The binder covered the exposed edge of a β-sheet, an adjacent helix and the loops around them on a BON domain-containing protein from Bacillota.

Target sequence: MALEEDVLKEFWGQVKADPDLAAQAITARFEGRVVYLSGTCATWDQVVRCGHIAGALPGVKGVINDLKTRG

The starting design was a nanobody of 126 residues: QVQLVESGGGLVQPGGSLRLSCAASGSIFSLRSYGWYRQAPGKQRELVAHISSDGSTYYADSVKGRFTISRDNAKNTVYLQMNSLKPEDTAVYYCNEGLSYRDSRGRIILYPSDSWGQGTQVTVSS

Here is the predicted structure of the unmutated complex.
């Protein structure tokens, strides 16, 4: 079973390594094997990429991607 | 614009059962995906169960085997059958319409709508 802080640390490691994502106002939490994403991104592509990063992490069974575009 | 009305909550003893209903209007129900979420006092909203337009389901580990999500396209209604209820199931339950995507490894990514109803209270107390 993956620890919450290990999953989120890996999520943030990948997000902060991508300059296009690192500047976005993203909030993430991990509970019950589900990652909950909220905040805003400049583009829909960024929203989708954050969801795929989260979904690929070990121990994650689902993602609630509530990120919004800033329009 | 989707409108969602939750009902069926109540007070029940541990081990009891309840069936929640979510009546949807304002969209083509058969093409849409729906999820049940819950929020206990002092906690953030969490996913409980989801049903896709093709009937595929997902359940949180904490409710798997006890809860069953279903849909009735003729009545534009989503149900959550809750059996073997525990005090930790106490929460306000919300349904939400959204988009879903399932990756090649079976992990689900949900995009909830911004529209949330008032929910229905479920209280499990001895």
């Amino acid at each position: 079973m993956a620890l919450e802080e290990d999953v989120l640390k890996e999520f943030w490691g990948q997000v902060k390594a991508d300059p296009d994502l690192a500047a976005q106002a993203i909030t993430a939490r991990f509970e019950g094997r589900v990652v909950y994403l909220s905040g805003t991104c400049a583009t829909w592509d960024q929203v989708v990429r954050c969801g795929h990063i989260a979904g690929a992490l070990p121990g994650v069974k689902g993602v609630i991607n509530d990120l919004k575009t800033r329009g | 614009q989707v409108q969602l009305v939750e009902s069926g909550g109540g007070l029940v003893q541990p081990g009891g059962s309840l069936r929640l209903s979510c009546a949807a209007s304002g969209s083509i129900f058969s093409l849409r995906s729906y999820g049940w979420y819950r929020q206990a006092p002092g906690k953030q909203r969490e996913l409980v169960a989801h049903i896709s337009s093709d009937g595929s389901t997902y359940y949180a580990d904490s409710v798997k085997g006890r809860f069953t999500i279903s849909r009735d396209n003729a009545k534009n209604t989503v149900y959550l059958q809750m059996n073997s209820l525990k005090p930790e199931d106490t929460a306000v339950y919300y349904c939400n319409e959204g988009l879903s995507y399932r990756d090649s490894r079976g992990r689900i990514i949900l995009y909830p709508s911004d529209s949330w109803g008032q929910g229905t209270q479920v209280t499990v107390s001895s």

Both chains are numbered sequentially, without an antibody numbering scheme. All structures and outcomes were computed, not measured in an assay.

The binder's CDR3 loop ran along the target's edge strand, pairing backbone to backbone with Val63 and Asn65. Framework residues met the target's sheet near Arg29, Tyr36 and Ile64. Each variant was compared with the parent sequence, the best design up to that point.

## Asp114Tyr

The binder's Asp114, in CDR3, formed a salt bridge with target Lys68 but lay near the like-charged Asp66. With tyrosine there, predicted binding showed a large loss relative to the parent sequence. The variant had no reliable pose, so its contacts could not be read. Losing the salt bridge may have outweighed any relief of repulsion.

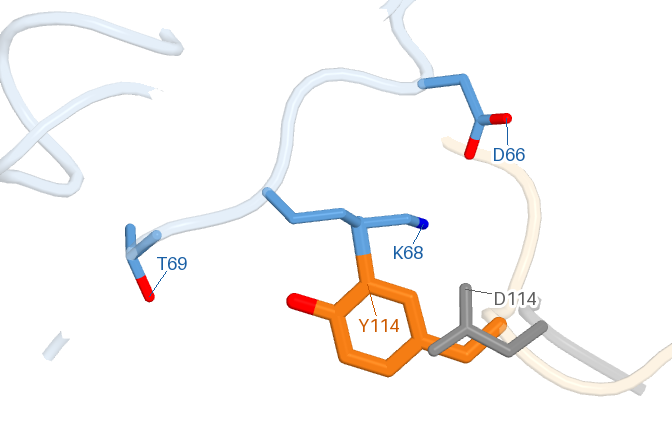
Asp114Tyr beside target Asp66, Lys68 and Thr69, with the old side chain gray, the new one orange and target residues blue. Dashes in these pictures mark polar contacts in a single prediction; the text follows the consensus of the predictions, so the two can differ.

## Asp114Phe

Phenylalanine, an aromatic ring without the hydroxyl, replaced the same salt-bridging aspartate. Asp114Phe appeared highly detrimental to modelled binding. The complex again could not be placed with confidence, suggesting that tyrosine's hydroxyl had not been the difficulty.

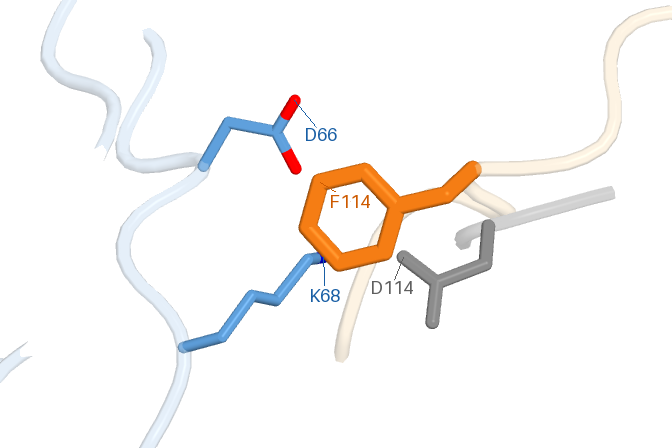
Asp114Phe, laid onto the earlier design's pose, with target Asp66 and Lys68.

## Ile108Thr

The binder's Ile108 paired its backbone with target Val63. Relative to the parent sequence, threonine made the predicted interaction much weaker. No dependable pose emerged. Threonine retains both the backbone groups and the β-branch, so the contacts do not explain the loss, although the larger nonpolar side chain may have supported the loop.

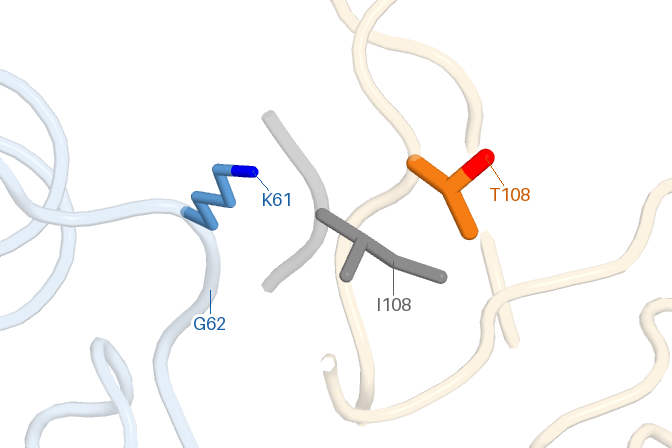
Ile108Thr, laid onto the earlier design's pose, with target Lys61 and Gly62.

## Arg107Val

The binder's Arg107 hydrogen-bonded to the backbone of target Gly55, Ala56, Leu57 and Val60, where the helix gives way to a loop. The valine variant was predicted to bind far more tightly and became the parent sequence.

Val107 packed against target Val60, Lys61 and Gly62, and binder Ile108 gained a backbone hydrogen bond with Lys61. Binder Tyr101 exchanged packing on target His52 for a hydrogen bond, while Ile109 lost touch with that histidine. Valine favors an extended backbone and probably helped to lengthen the strand pairing.

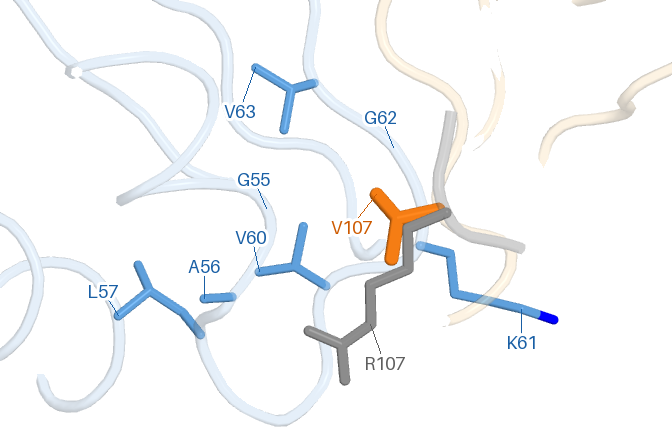
Arg107Val with target Gly55, Ala56, Leu57 and Val60 through Val63.

## Val107Gln

Glutamine replaced the valine that lay against target Val60, Lys61 and Gly62. The substitution severely compromised predicted affinity. Gln107 hydrogen-bonded to the backbone of Val60, and binder Ile109 returned to target His52, but the Ile108–Lys61 and Tyr101–His52 bonds disappeared. As with arginine, a long polar side chain seemed to serve this site less well than a compact, branched one.

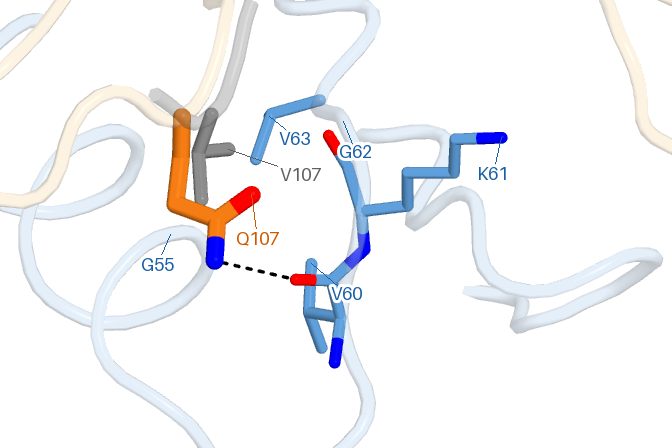
Val107Gln with target Gly55 and Val60 through Val63.

## Tyr111Trp

The binder's Tyr111 rested against target Trp44 and Asn65. For the tryptophan variant, the computed result was a loss of binding relative to the parent sequence. The larger ring touched the same partners, so the contacts offer no clear cause; it may have fitted the space less comfortably.

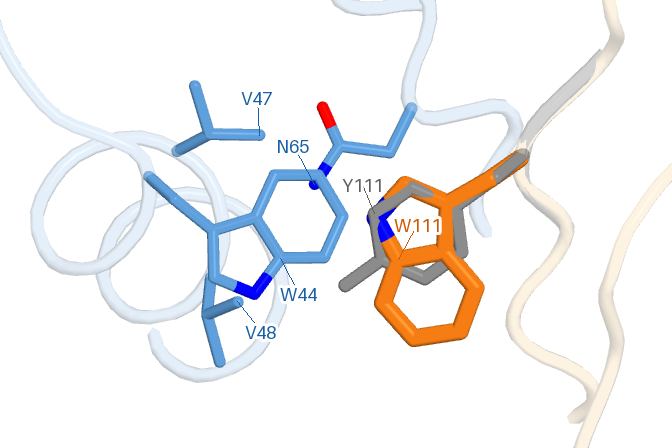
Tyr111Trp with target Trp44, Val47, Val48 and Asn65.

## Tyr111Phe

This substitution removed only the hydroxyl from the ring lying on target Trp44 and Asn65. Tyr111Phe appeared inconsequential for predicted binding, and tyrosine was retained. Phenylalanine kept the same packing, which suggested that the six-membered ring did the work.

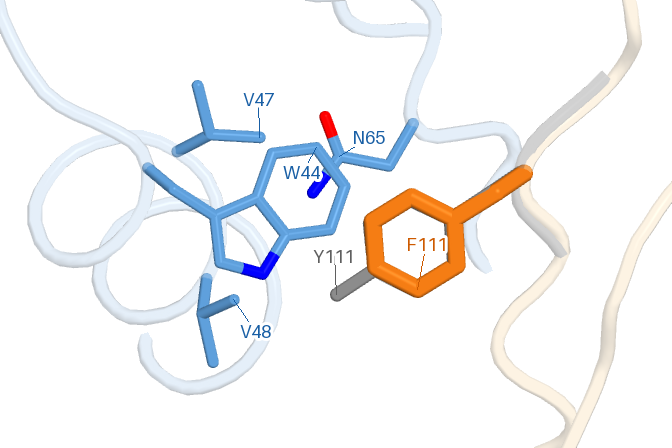
Tyr111Phe with target Trp44, Val47, Val48 and Asn65.

## Ile109Val

The binder's Ile109 packed against target Val63. Shortening it to valine made the modelled interaction neither stronger nor weaker, and the parent sequence stood. Val109 still reached Val63, so the extra carbon was apparently dispensable. Elsewhere, binder Lys64 came near the like-charged target Lys61.

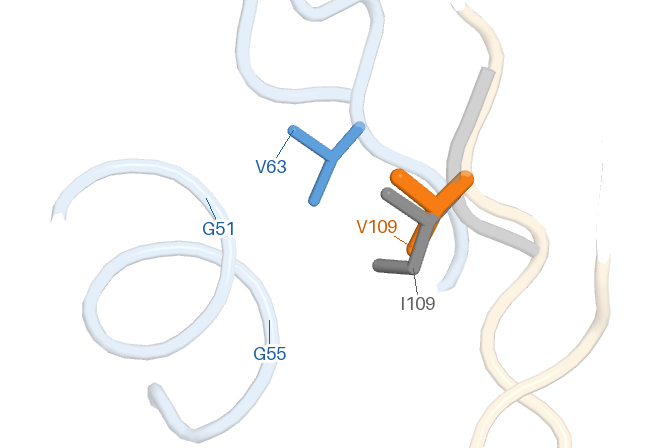
Ile109Val with target Gly51, Gly55 and Val63.

## Asp103His

The binder's Asp103 only grazed Gly55 in the target helix. The histidine variant and the parent sequence were predicted to bind about equally, and the substitution was not kept. His103 lay against target His52, Gly55 and Ala56, while binder Tyr101 added packing on His52 and Arg105 bonded to the backbone of target Leu57. The cost of burying polar groups may have offset this broader contact.

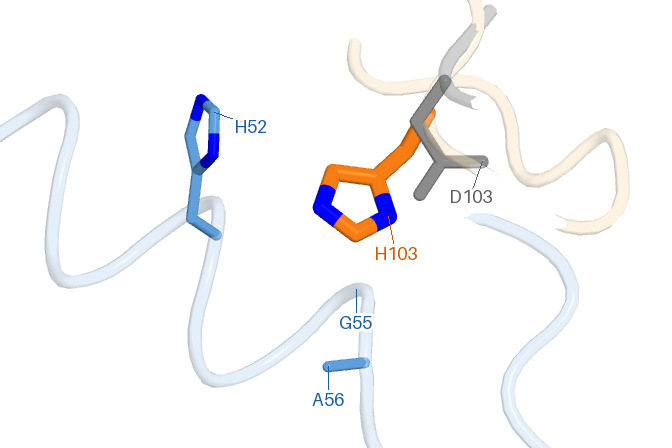
Asp103His with target His52, Gly55 and Ala56.

## Asp114Leu

An aliphatic side chain next replaced the aspartate that paired with target Lys68 and neighbored Asp66. The substitution sharply reduced predicted affinity. Leu114 packed on Lys68 but could form no salt bridge, and binder Pro112 lost contact with Asp66. All the uncharged replacements tried here fared badly, pointing to the carboxylate as the important feature.

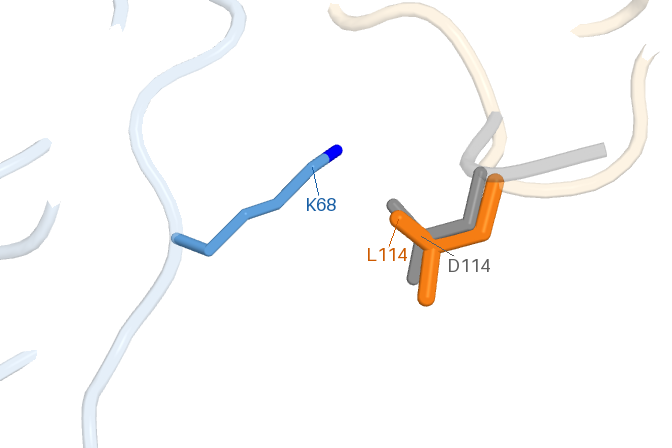
Asp114Leu with target Lys68.

## Tyr101Pro

The binder's Tyr101 hydrogen-bonded to target His52. With proline in its place, modelled binding fell below that of the parent sequence. Pro101 made no persistent contact with the target. The missing bond was a likely cause, though proline's restricted backbone could also have altered the loop.

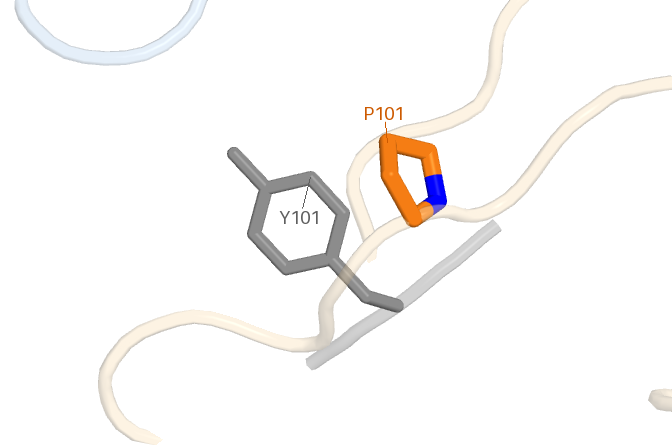
Tyr101Pro, with the old binder laid onto the new pose and no target residue near enough to draw.

## Pro112Gln

The binder's Pro112 sat against target Ile64 and Asp66, just beyond the paired strand. Glutamine appeared strongly detrimental to predicted binding. It kept the contact with Ile64 but not with Asp66. The proline ring probably supplied both a compact packing surface and a constraint on the loop's shape.

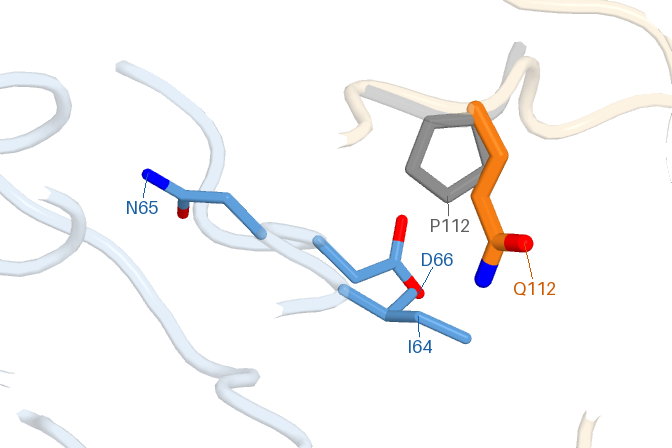
Pro112Gln with target Ile64, Asn65 and Asp66.

## Asp103Leu

Leucine replaced the aspartate that brushed target Gly55. The substitution made the predicted interaction stronger and was carried into the parent sequence. Leu103 packed on Gly55, while binder Lys64 drew near target Lys61. Glycine leaves a helix surface exposed, and a nonpolar side chain could plausibly cover it at less cost in lost hydration than aspartate or histidine.

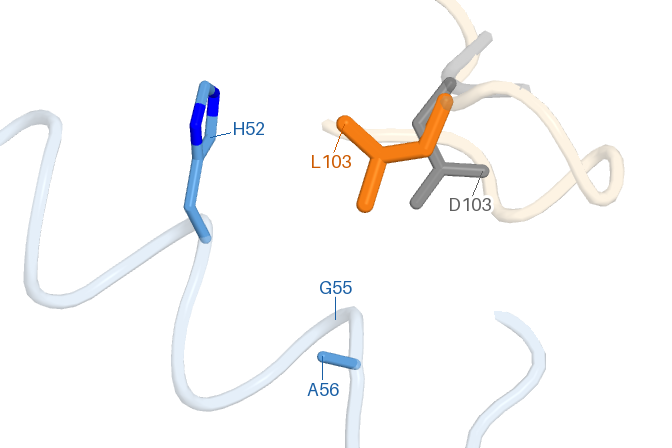
Asp103Leu with target His52, Gly55 and Ala56.

## Leu110Ile

The binder's Leu110 formed backbone hydrogen bonds with target Val63 and Asn65 and packed on Ile64. The isoleucine variant was predicted to bind more tightly and became the new parent sequence. Its contacts were unchanged and so do not account for the gain. Isoleucine's β-branch may have steadied the strand conformation.

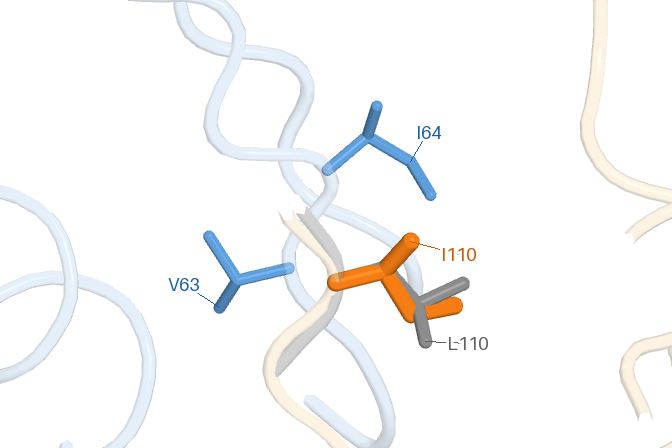
Leu110Ile with target Val63 and Ile64.

## Ile110Trp

Tryptophan replaced the isoleucine that paired with the target strand and lay on Ile64. This substitution greatly weakened computed affinity. Trp110 kept those contacts and also reached target Gly62, while binder Leu103 and Ile109 newly touched target His52 and Gly51, respectively. However, binder Ile108 lost its backbone bond with target Lys61, suggesting that the bulky ring disturbed that end of the pairing.

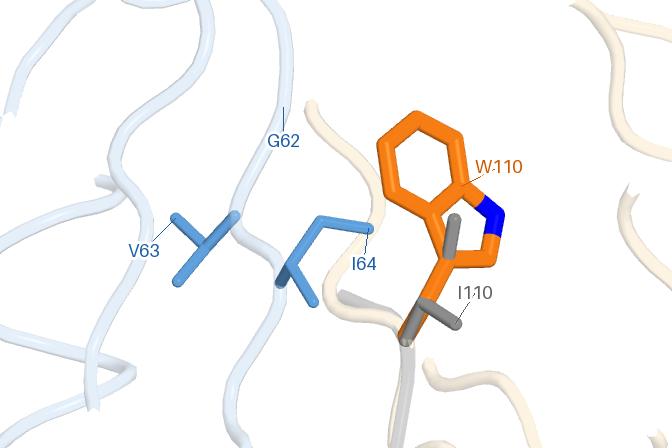
Ile110Trp with target Gly62, Val63 and Ile64.

## Arg105Lys

The binder's Arg105 hydrogen-bonded to the backbone of target Gly55 and Leu57 and packed on Ala56. For the lysine variant, predicted binding was on a par with the parent sequence, which was retained. Lys105 held no lasting contact with the target, so the arginine's bonds apparently contributed little overall.

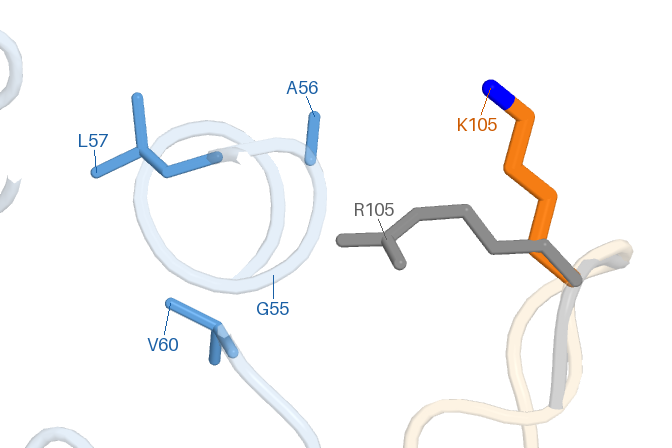
Arg105Lys with target Gly55, Ala56, Leu57 and Val60.

## The resulting design

The best design carried Asp103Leu, Arg107Val and Leu110Ile. It had a confidently modelled interface and was predicted to bind far better than the starting nanobody.

Final sequence: QVQLVESGGGLVQPGGSLRLSCAASGSIFSLRSYGWYRQAPGKQRELVAHISSDGSTYYADSVKGRFTISRDNAKNTVYLQMNSLKPEDTAVYYCNEGLSYRLSRGVIIIYPSDSWGQGTQVTVSS

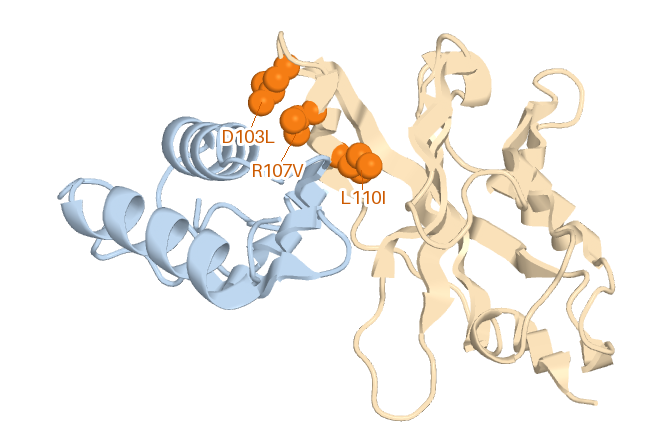
The whole final complex, with the target pale blue, the binder pale orange and side chains that differ from the start as orange spheres.

The predictions favored a CDR3 strand paired with target Lys61, Val63 and Asn65, with nonpolar, β-branched side chains at binder positions 107 to 110: valine at 107, isoleucine at 108 and 110, and either at 109. Around that strand, they favored leucine at 103 over target Gly55, tyrosine at 101 bonding to His52, tyrosine or phenylalanine at 111 against Trp44, proline at 112, and aspartate at 114 facing Lys68. Position 105 accepted arginine or lysine, and the framework contacts were not tested.

The changes to avoid, by the same predictions, were polar side chains at 107 or 108, tryptophan at 110 or 111, proline at 101, glutamine at 112 and hydrophobic replacements at 114. Added contacts alone did not ensure a predicted gain, and preserving the full strand pairing appeared to matter more.